# Binding an arginine loop with an antibody Fv

An arginine in a loop, just ahead of two glycines, is the landmark of this site. It belongs to the target, a cyclic nucleotide-binding domain-containing protein from Pseudonocardiales, and the binder is an antibody Fv. Every structure and binding effect here is computed by a model, not measured.

Target, possibly one domain of the protein: MSSPPAPGLYCVFRRREVVIPAGDQLPYVDEDWADALVVVASGEVDLCCSRGGSRRFGPGSLLFFVGLGLVALRNPGLGPTVLVAHSRS

Starting Fv: VH: QVQLVQSGAEVKKPGSSVKVSCKASGDTSNIFTSSWVRQAPGQGLEWMGGINLLRGKPNYAPKFQDTVTITADKSTNTVYMEMRSLRSEDTAVYYCASYGYANGDGDSVGPWGQGTLVTVSS VL: QSALTQPASVSGSPGQSITISCTGTSSDFGDDSEVSWYQQHPGKAPKLMIFDVSERPSGVSNRFSGSKSGNTASLTISGLQVEDEADYYCSSYDGIRGIEVFGGGTKLTVL

This is the structural model for those sequences.
Amino acid sequence: MSSPPAPGLYCVFRRREVVIPAGDQLPYVDEDWADALVVVASGEVDLCCSRGGSRRFGPGSLLFFVGLGLVALRNPGLGPTVLVAHSRS
Amino acid sequence: QVQLVQSGAEVKKPGSSVKVSCKASGDTSNIFTSSWVRQAPGQGLEWMGGINLLRGKPNYAPKFQDTVTITADKSTNTVYMEMRSLRSEDTAVYYCASYGYANGDGDSVGPWGQGTLVTVSS
Amino acid sequence: QSALTQPASVSGSPGQSITISCTGTSSDFGDDSEVSWYQQHPGKAPKLMIFDVSERPSGVSNRFSGSKSGNTASLTISGLQVEDEADYYCSSYDGIRGIEVFGGGTKLTVL
């Protein structure tokens, strides 16, 4: 029987996976990604700006999305894109 | 792909207000922002403000902050620009434009409406 | 804030190349700013010709190209044709602040 972590442990990170199906996209808002370090675990993701600009990142990329003026995260590929977000809260 | 159709021309008196609509039709899935740009007779393009269609949050040029309200109705794919306290120098063609991205899929990146003439005279 | 600076007019002959400049401040052309170019024929709505500095929407001829160096963006039209005669506007959009600034416009005459 394991106990809960001892009081006083200070680094608690949350991990979540976000899957974008092939050819699909997610609407982006800063609030959904606050304080997150995002890893592109598989596939590619386009970071899309409001006037048609975009930048493409592949597996292994380390990204912070907040404050970049993004409106969407798009999967340009033929397979799923998996993003893994690590945040303190 | 995406077409923007604006409401018809209007003649207004000074001190009144006008509300111009901009309805999007077609595949709007890649259109995430909209803006309003006006053009006085013989003049250039002047940005008034825009709206993030996902959040419904408008932003305005400082000149228009106090007199313009931009809203969106997602159920009808329509964006509105209301301008209050009209003056004769507000006589212009008012355009809506929408923006999206073309990376990997496509055709329309930034369609414009046909324009709406607003004439302000006594 | 302030309008981007464009020459008031430019002219060229059919078949030639011409370049229209668009100059702003460093705050007009910040790292996250998107530069666009619009073509407007008399009595018509503007049409997007270039976005994100150098990208062309589908259906825009590859005779139109865009670039930026420092605080100056440029639109180049090669193989000039009579139908290219129009007004051209640059713009810079700051996606973080949600603010756009247009240039004053350039009248292109094809002689």

Numbering runs sequentially along each chain. Binder residues are marked heavy or light, and all others, such as the landmark R51, are the target's. Each variant is compared with the reference, the best design so far.

## Contacts from both chains

Q: Heavy F32 packs against target Q25, V71 and A72, heavy Y101 against C48, G52 and R74, and light Y93 against S50 and R51. What do heavy F32H, heavy Y101N and light Y93H do together?

A: Predicted binding stays about level. The pose shifts, and the new side chains hydrogen-bond to target Q25, S54 and S50 respectively. Light E34 loses backbone hydrogen bonds, so gains and losses may cancel.

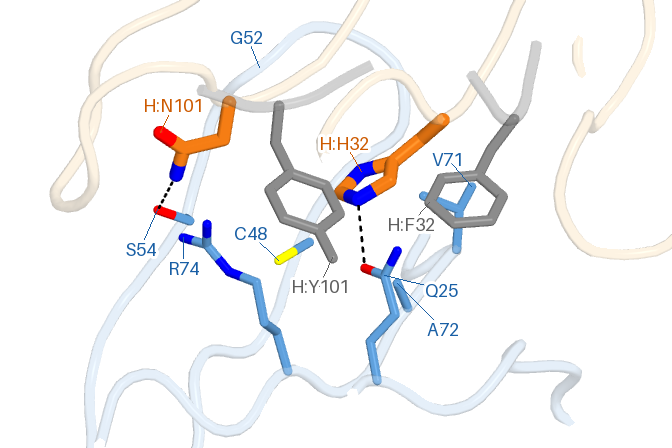
Heavy Y101N and F32H near target Q25, C48, S54 and V71, with old side chains gray, new ones orange and target residues blue. In every panel, a dashed line is a polar contact in that particular model; only those that persist from model to model count as bonds in the text.

Q: Heavy N30, in CDR-H1, hydrogen-bonds to target Q25, and heavy Y99, in CDR-H3, lies against R51. How does heavy N30I with Y99E fare?

A: It is less likely to bind, by the model, which finds no reliable pose. Isoleucine cannot make that hydrogen bond and glutamate has no ring, but either swap could be responsible.

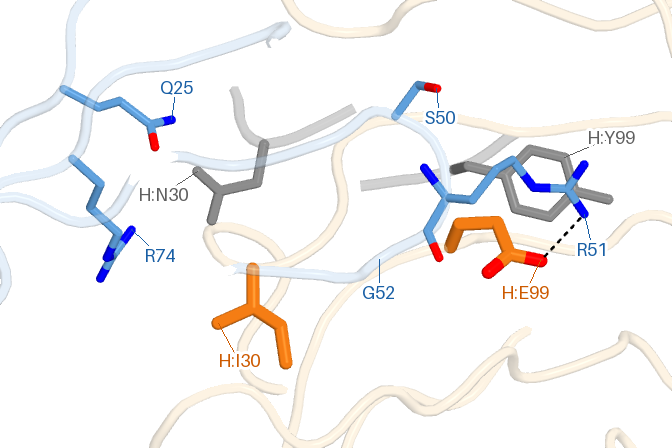
Heavy Y99E and N30I with target Q25, S50 and R51.

Q: Heavy R55 touches target V29 and forms a salt bridge with E31. Light E34 hydrogen-bonds to the backbone of target S50, R51 and G53, while light G95 grazes G69. What about heavy R55F, light E34Q and light G95A?

A: The trio is predicted to impair binding, and its placement is uncertain. Removing two charges that make polar contacts is a plausible cause.

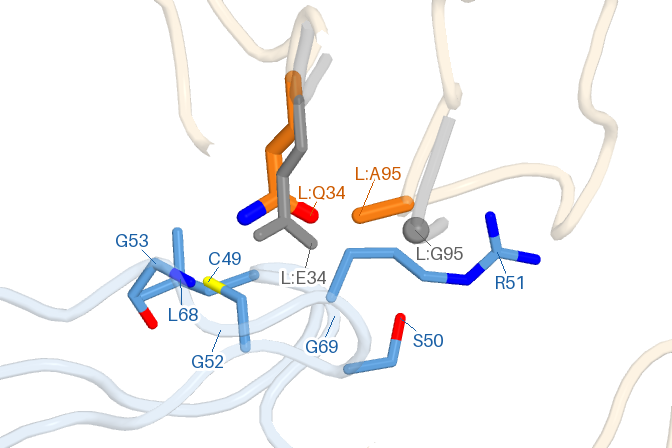
Light E34Q and G95A, laid onto the reference pose, with target S50, R51, G53 and G69.

Q: Light F51, a framework residue, rests on target G52. What happens with light F51N?

A: The variant is about as likely to bind, by the model. The asparagine hydrogen-bonds to the backbone of target R51, perhaps making up for the lost ring.

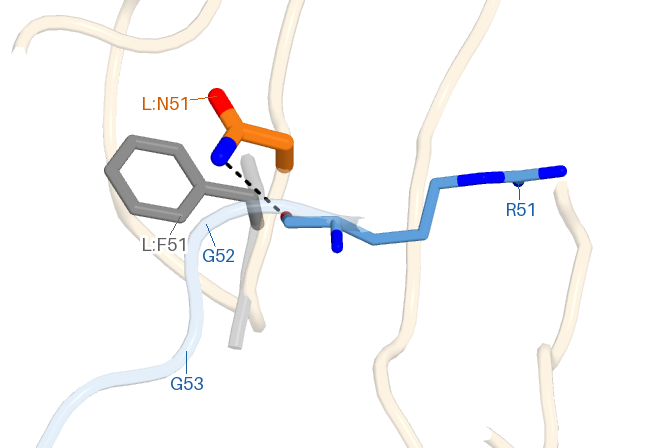
Light F51N beside target R51, G52 and G53.

Q: Heavy G100, in CDR-H3, has no steady contact with the target. Does heavy G100S matter?

A: It is predicted to leave binding essentially unchanged. The serine makes no lasting contact either, and the starting design remains the reference.

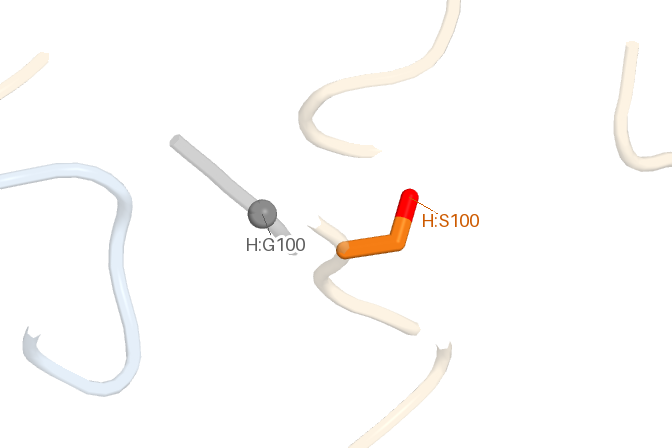
Heavy G100S, with no target residue close enough to draw.

## The heavy loops and the target's glycine pair

Q: Heavy L54, in CDR-H2, packs against target P27, while heavy S108, in CDR-H3, makes no steady contact. What comes of heavy L54E with S108L?

A: The pair is predicted to stabilize the complex greatly, and it becomes the reference. The glutamate touches target P27 and V29, and the leucine reaches R51 and G52. Heavy T33, S35 and Y101 gain hydrogen bonds to target S50, R51 and the G52 backbone respectively. Leucine may fill a gap beside the arginine, though the two swaps cannot be credited separately.

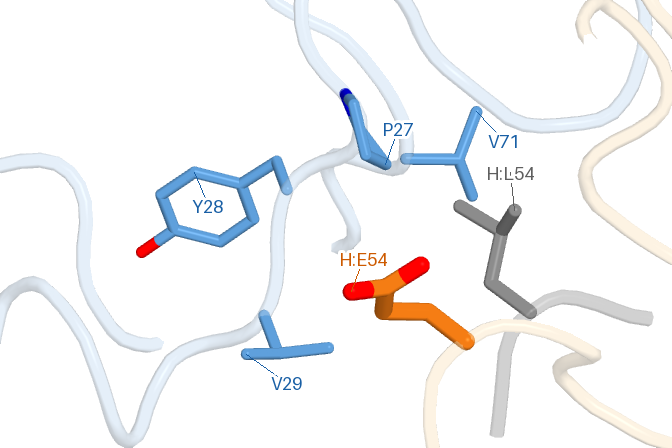
Heavy L54E with target P27, Y28, V29 and V71.

Q: Heavy Y99 lies against target R51, and light D52, in CDR-L2, against G52 and G53. How does heavy Y99R with light D52E do?

A: This variant is far less likely to bind, by the model, and no dependable pose emerges. The new arginine may repel target R51, or the longer glutamate may crowd the glycines.

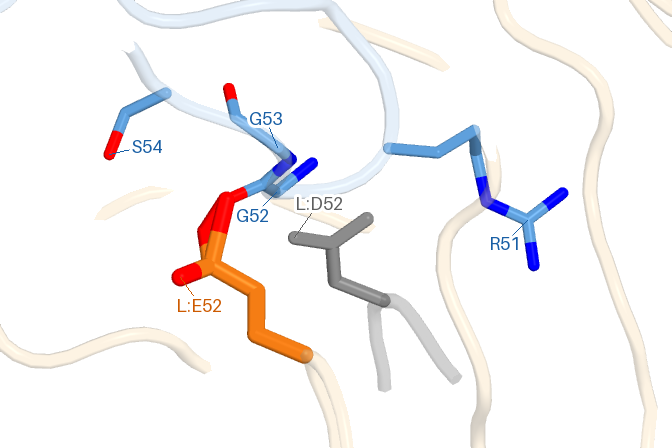
Light D52E beside target R51, G52, G53 and S54.

Q: Heavy T33 hydrogen-bonds to target S50, and heavy L108 covers R51 and G52. What follows from heavy T33V with the reversion L108S?

A: Together they are predicted to destabilize the complex severely. Valine, lacking a hydroxyl, packs against target V71 instead, and serine only brushes R51 and G52. Heavy S35 also loses its bond to R51. Both swaps remove contacts with the same loop, so either may contribute.

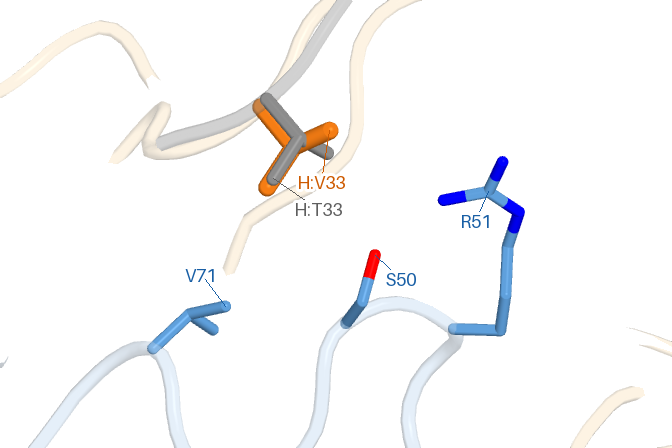
Heavy T33V with target S50, R51 and V71.

## The patch around target P27 and V71

Q: Heavy F32 now sits against target Q25, P27, V71 and A72, and heavy E54 against P27 and V29. What do heavy F32W and the reversion E54L bring?

A: They are predicted to impair binding sharply. Leucine keeps the glutamate's partners, but tryptophan touches only target V71 and A72, and heavy T33 trades its bond to S50 for one to R51. The larger ring may fit poorly, or the glutamate may matter more than its contacts suggest.

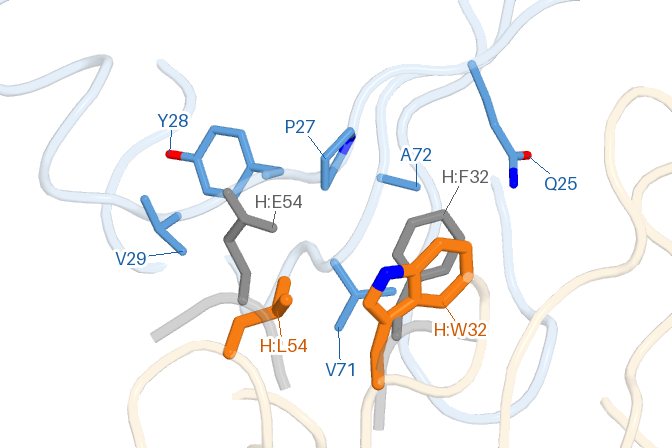
Heavy F32W and E54L with target Q25, P27, V29, V71 and A72.

Q: With heavy F32 on that same patch of target Q25, P27, V71 and A72, what does heavy F32Y do alone?

A: It is predicted to improve binding and is carried forward. Tyrosine keeps the packing against target P27, V71 and A72 and hydrogen-bonds to Q25. Heavy N103 also gains a bond to Q25, while heavy N30 loses its own. A ring with a polar tip seems to suit a greasy patch edged by glutamine.

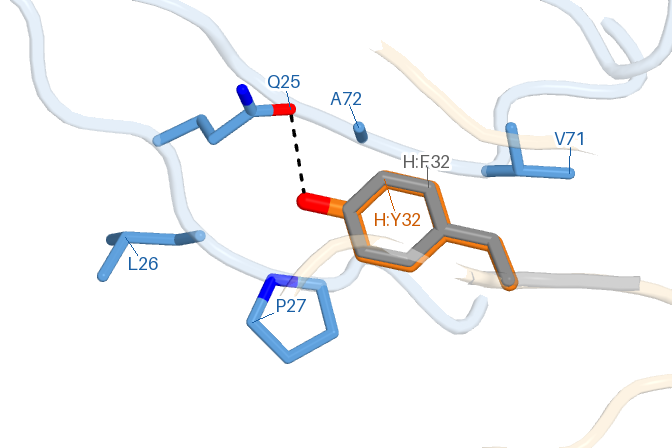
Heavy F32Y with target Q25, L26, P27, V71 and A72.

Q: Heavy Y32 bonds to target Q25 and covers P27, V71 and A72. What about heavy Y32P?

A: The model rates it far less likely to bind and cannot place it confidently. Proline probably lacks the reach to cover the patch, and it may distort CDR-H1.

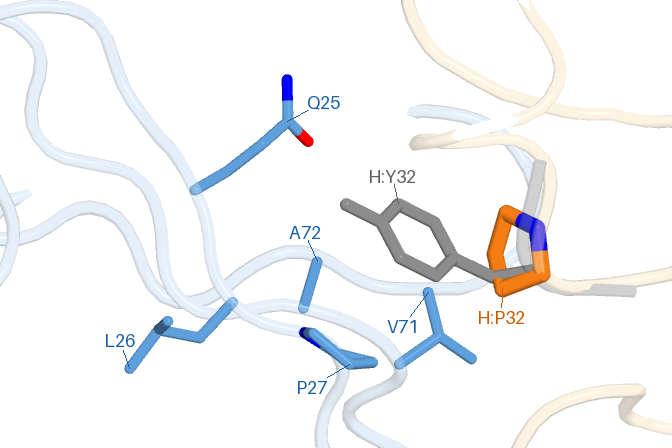
Heavy Y32P, laid onto the reference pose, with target Q25, P27, V71 and A72.

## The light framework and the heavy loops

Q: Heavy R55 now touches only target V29, and light F51 rests on G52. How does heavy R55K with light F51L fare?

A: The variant is predicted to destabilize the complex heavily. Lysine keeps target V29 and gains a salt bridge with E31, while leucine touches R51 instead of G52. Heavy Y101 loses a backbone hydrogen bond to target G53, but the contacts do not readily explain so large a drop.

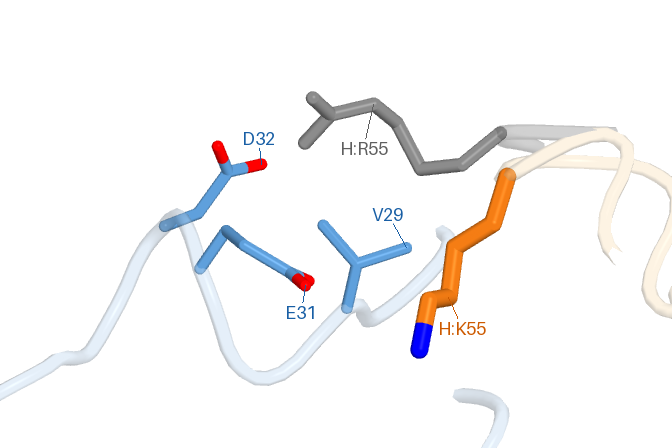
Heavy R55K with target V29, E31 and D32.

Q: Heavy Y32 spans target Q25, P27, V71 and A72, and light F51 lies on G52. What results from heavy Y32L with light F51Y?

A: Predicted binding holds roughly steady, and the reference stands. Leucine retains target P27 and V71 without the bond to Q25, and the new tyrosine still covers G52. Nonpolar packing may do much of the work at heavy position 32, unless the light swap masks a loss.

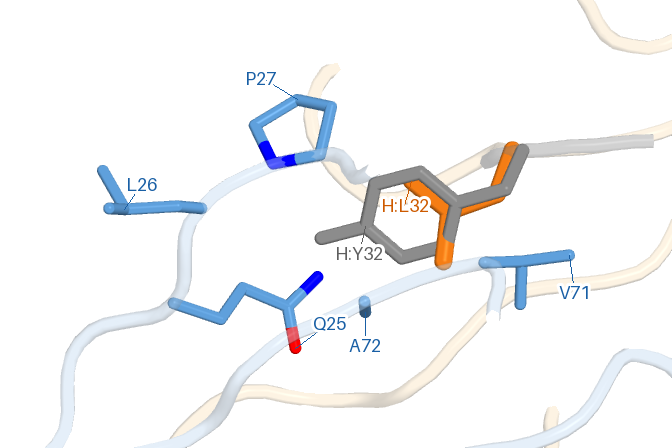
Heavy Y32L with target Q25, P27, V71 and A72.

## CDR-H3 and its neighbors

Q: Heavy Y99 packs against target R51. What does heavy Y99E do by itself?

A: It is predicted to impair binding severely. The glutamate does form a salt bridge with target R51, bonds to its backbone and touches S50. However, heavy T33 and Y101 lose hydrogen bonds to target S50 and G53. The ring probably supports both the arginine and nearby contacts in a way that an opposite charge cannot.

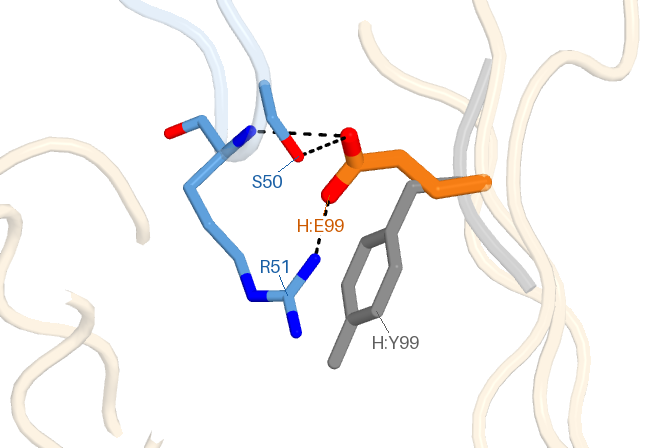
Heavy Y99E beside target S50 and R51.

Q: Heavy A102 grazes target Q25 and R74, the backbone of heavy G104 hydrogen-bonds to R74, and light E55 has no steady contact. What do heavy A102S, heavy G104D and light E55K achieve?

A: The variant is more likely to bind, by the model, and becomes the reference. All three new residues make only glancing contact, and the backbone bond to target R74 passes to heavy N103. Loop shape or longer-range charge effects may help, but the contacts leave the gain unexplained.

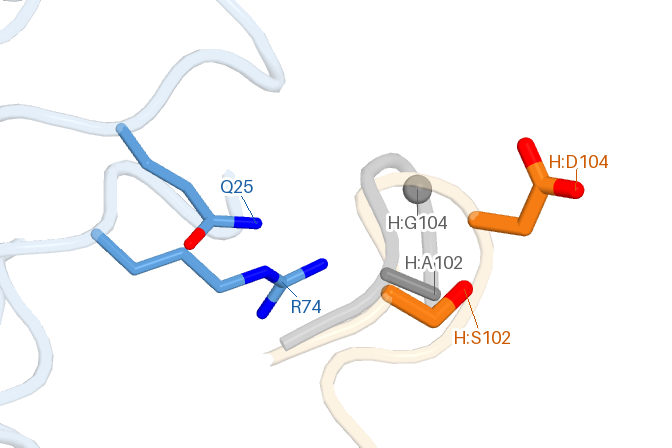
Heavy A102S and G104D near target Q25 and R74.

## What the target wants

The best design carries heavy F32Y, L54E, A102S, G104D and S108L, plus light E55K. It has a confidently modelled interface and is far more likely to bind than the start, by the model.

Final Fv: VH: QVQLVQSGAEVKKPGSSVKVSCKASGDTSNIYTSSWVRQAPGQGLEWMGGINLERGKPNYAPKFQDTVTITADKSTNTVYMEMRSLRSEDTAVYYCASYGYSNDDGDLVGPWGQGTLVTVSS VL: QSALTQPASVSGSPGQSITISCTGTSSDFGDDSEVSWYQQHPGKAPKLMIFDVSKRPSGVSNRFSGSKSGNTASLTISGLQVEDEADYYCSSYDGIRGIEVFGGGTKLTVL

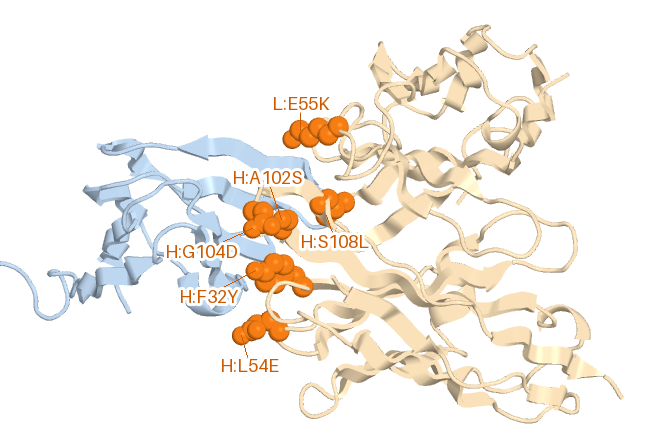
The final complex, with the target pale blue, the binder pale orange and changed side chains as orange spheres.

The predictions favor surrounding target R51 with both packing and polar partners. Heavy Y99, heavy L108 and light Y93 lie against it, heavy S35 hydrogen-bonds to it, and light E100 supplies a salt bridge. Heavy T33 bonds to target S50, while heavy Y101 and light E34 hold the backbone around the glycines.

On the patch of target Q25, P27, V71 and A72, they favor tyrosine at heavy 32 over phenylalanine, with leucine tolerated alongside light F51Y. Heavy E54 and L108 are favored as a pair, and heavy S102, heavy D104 and light K55 as a trio.

The clearest swaps to avoid are heavy Y32P and Y99E. Heavy Y99R, F32W, T33V and R55K, and light E34Q, are suspect, though each loses only in combination. A new salt bridge does not guarantee better predicted binding here, so check what a swap costs the contacts around the arginine loop.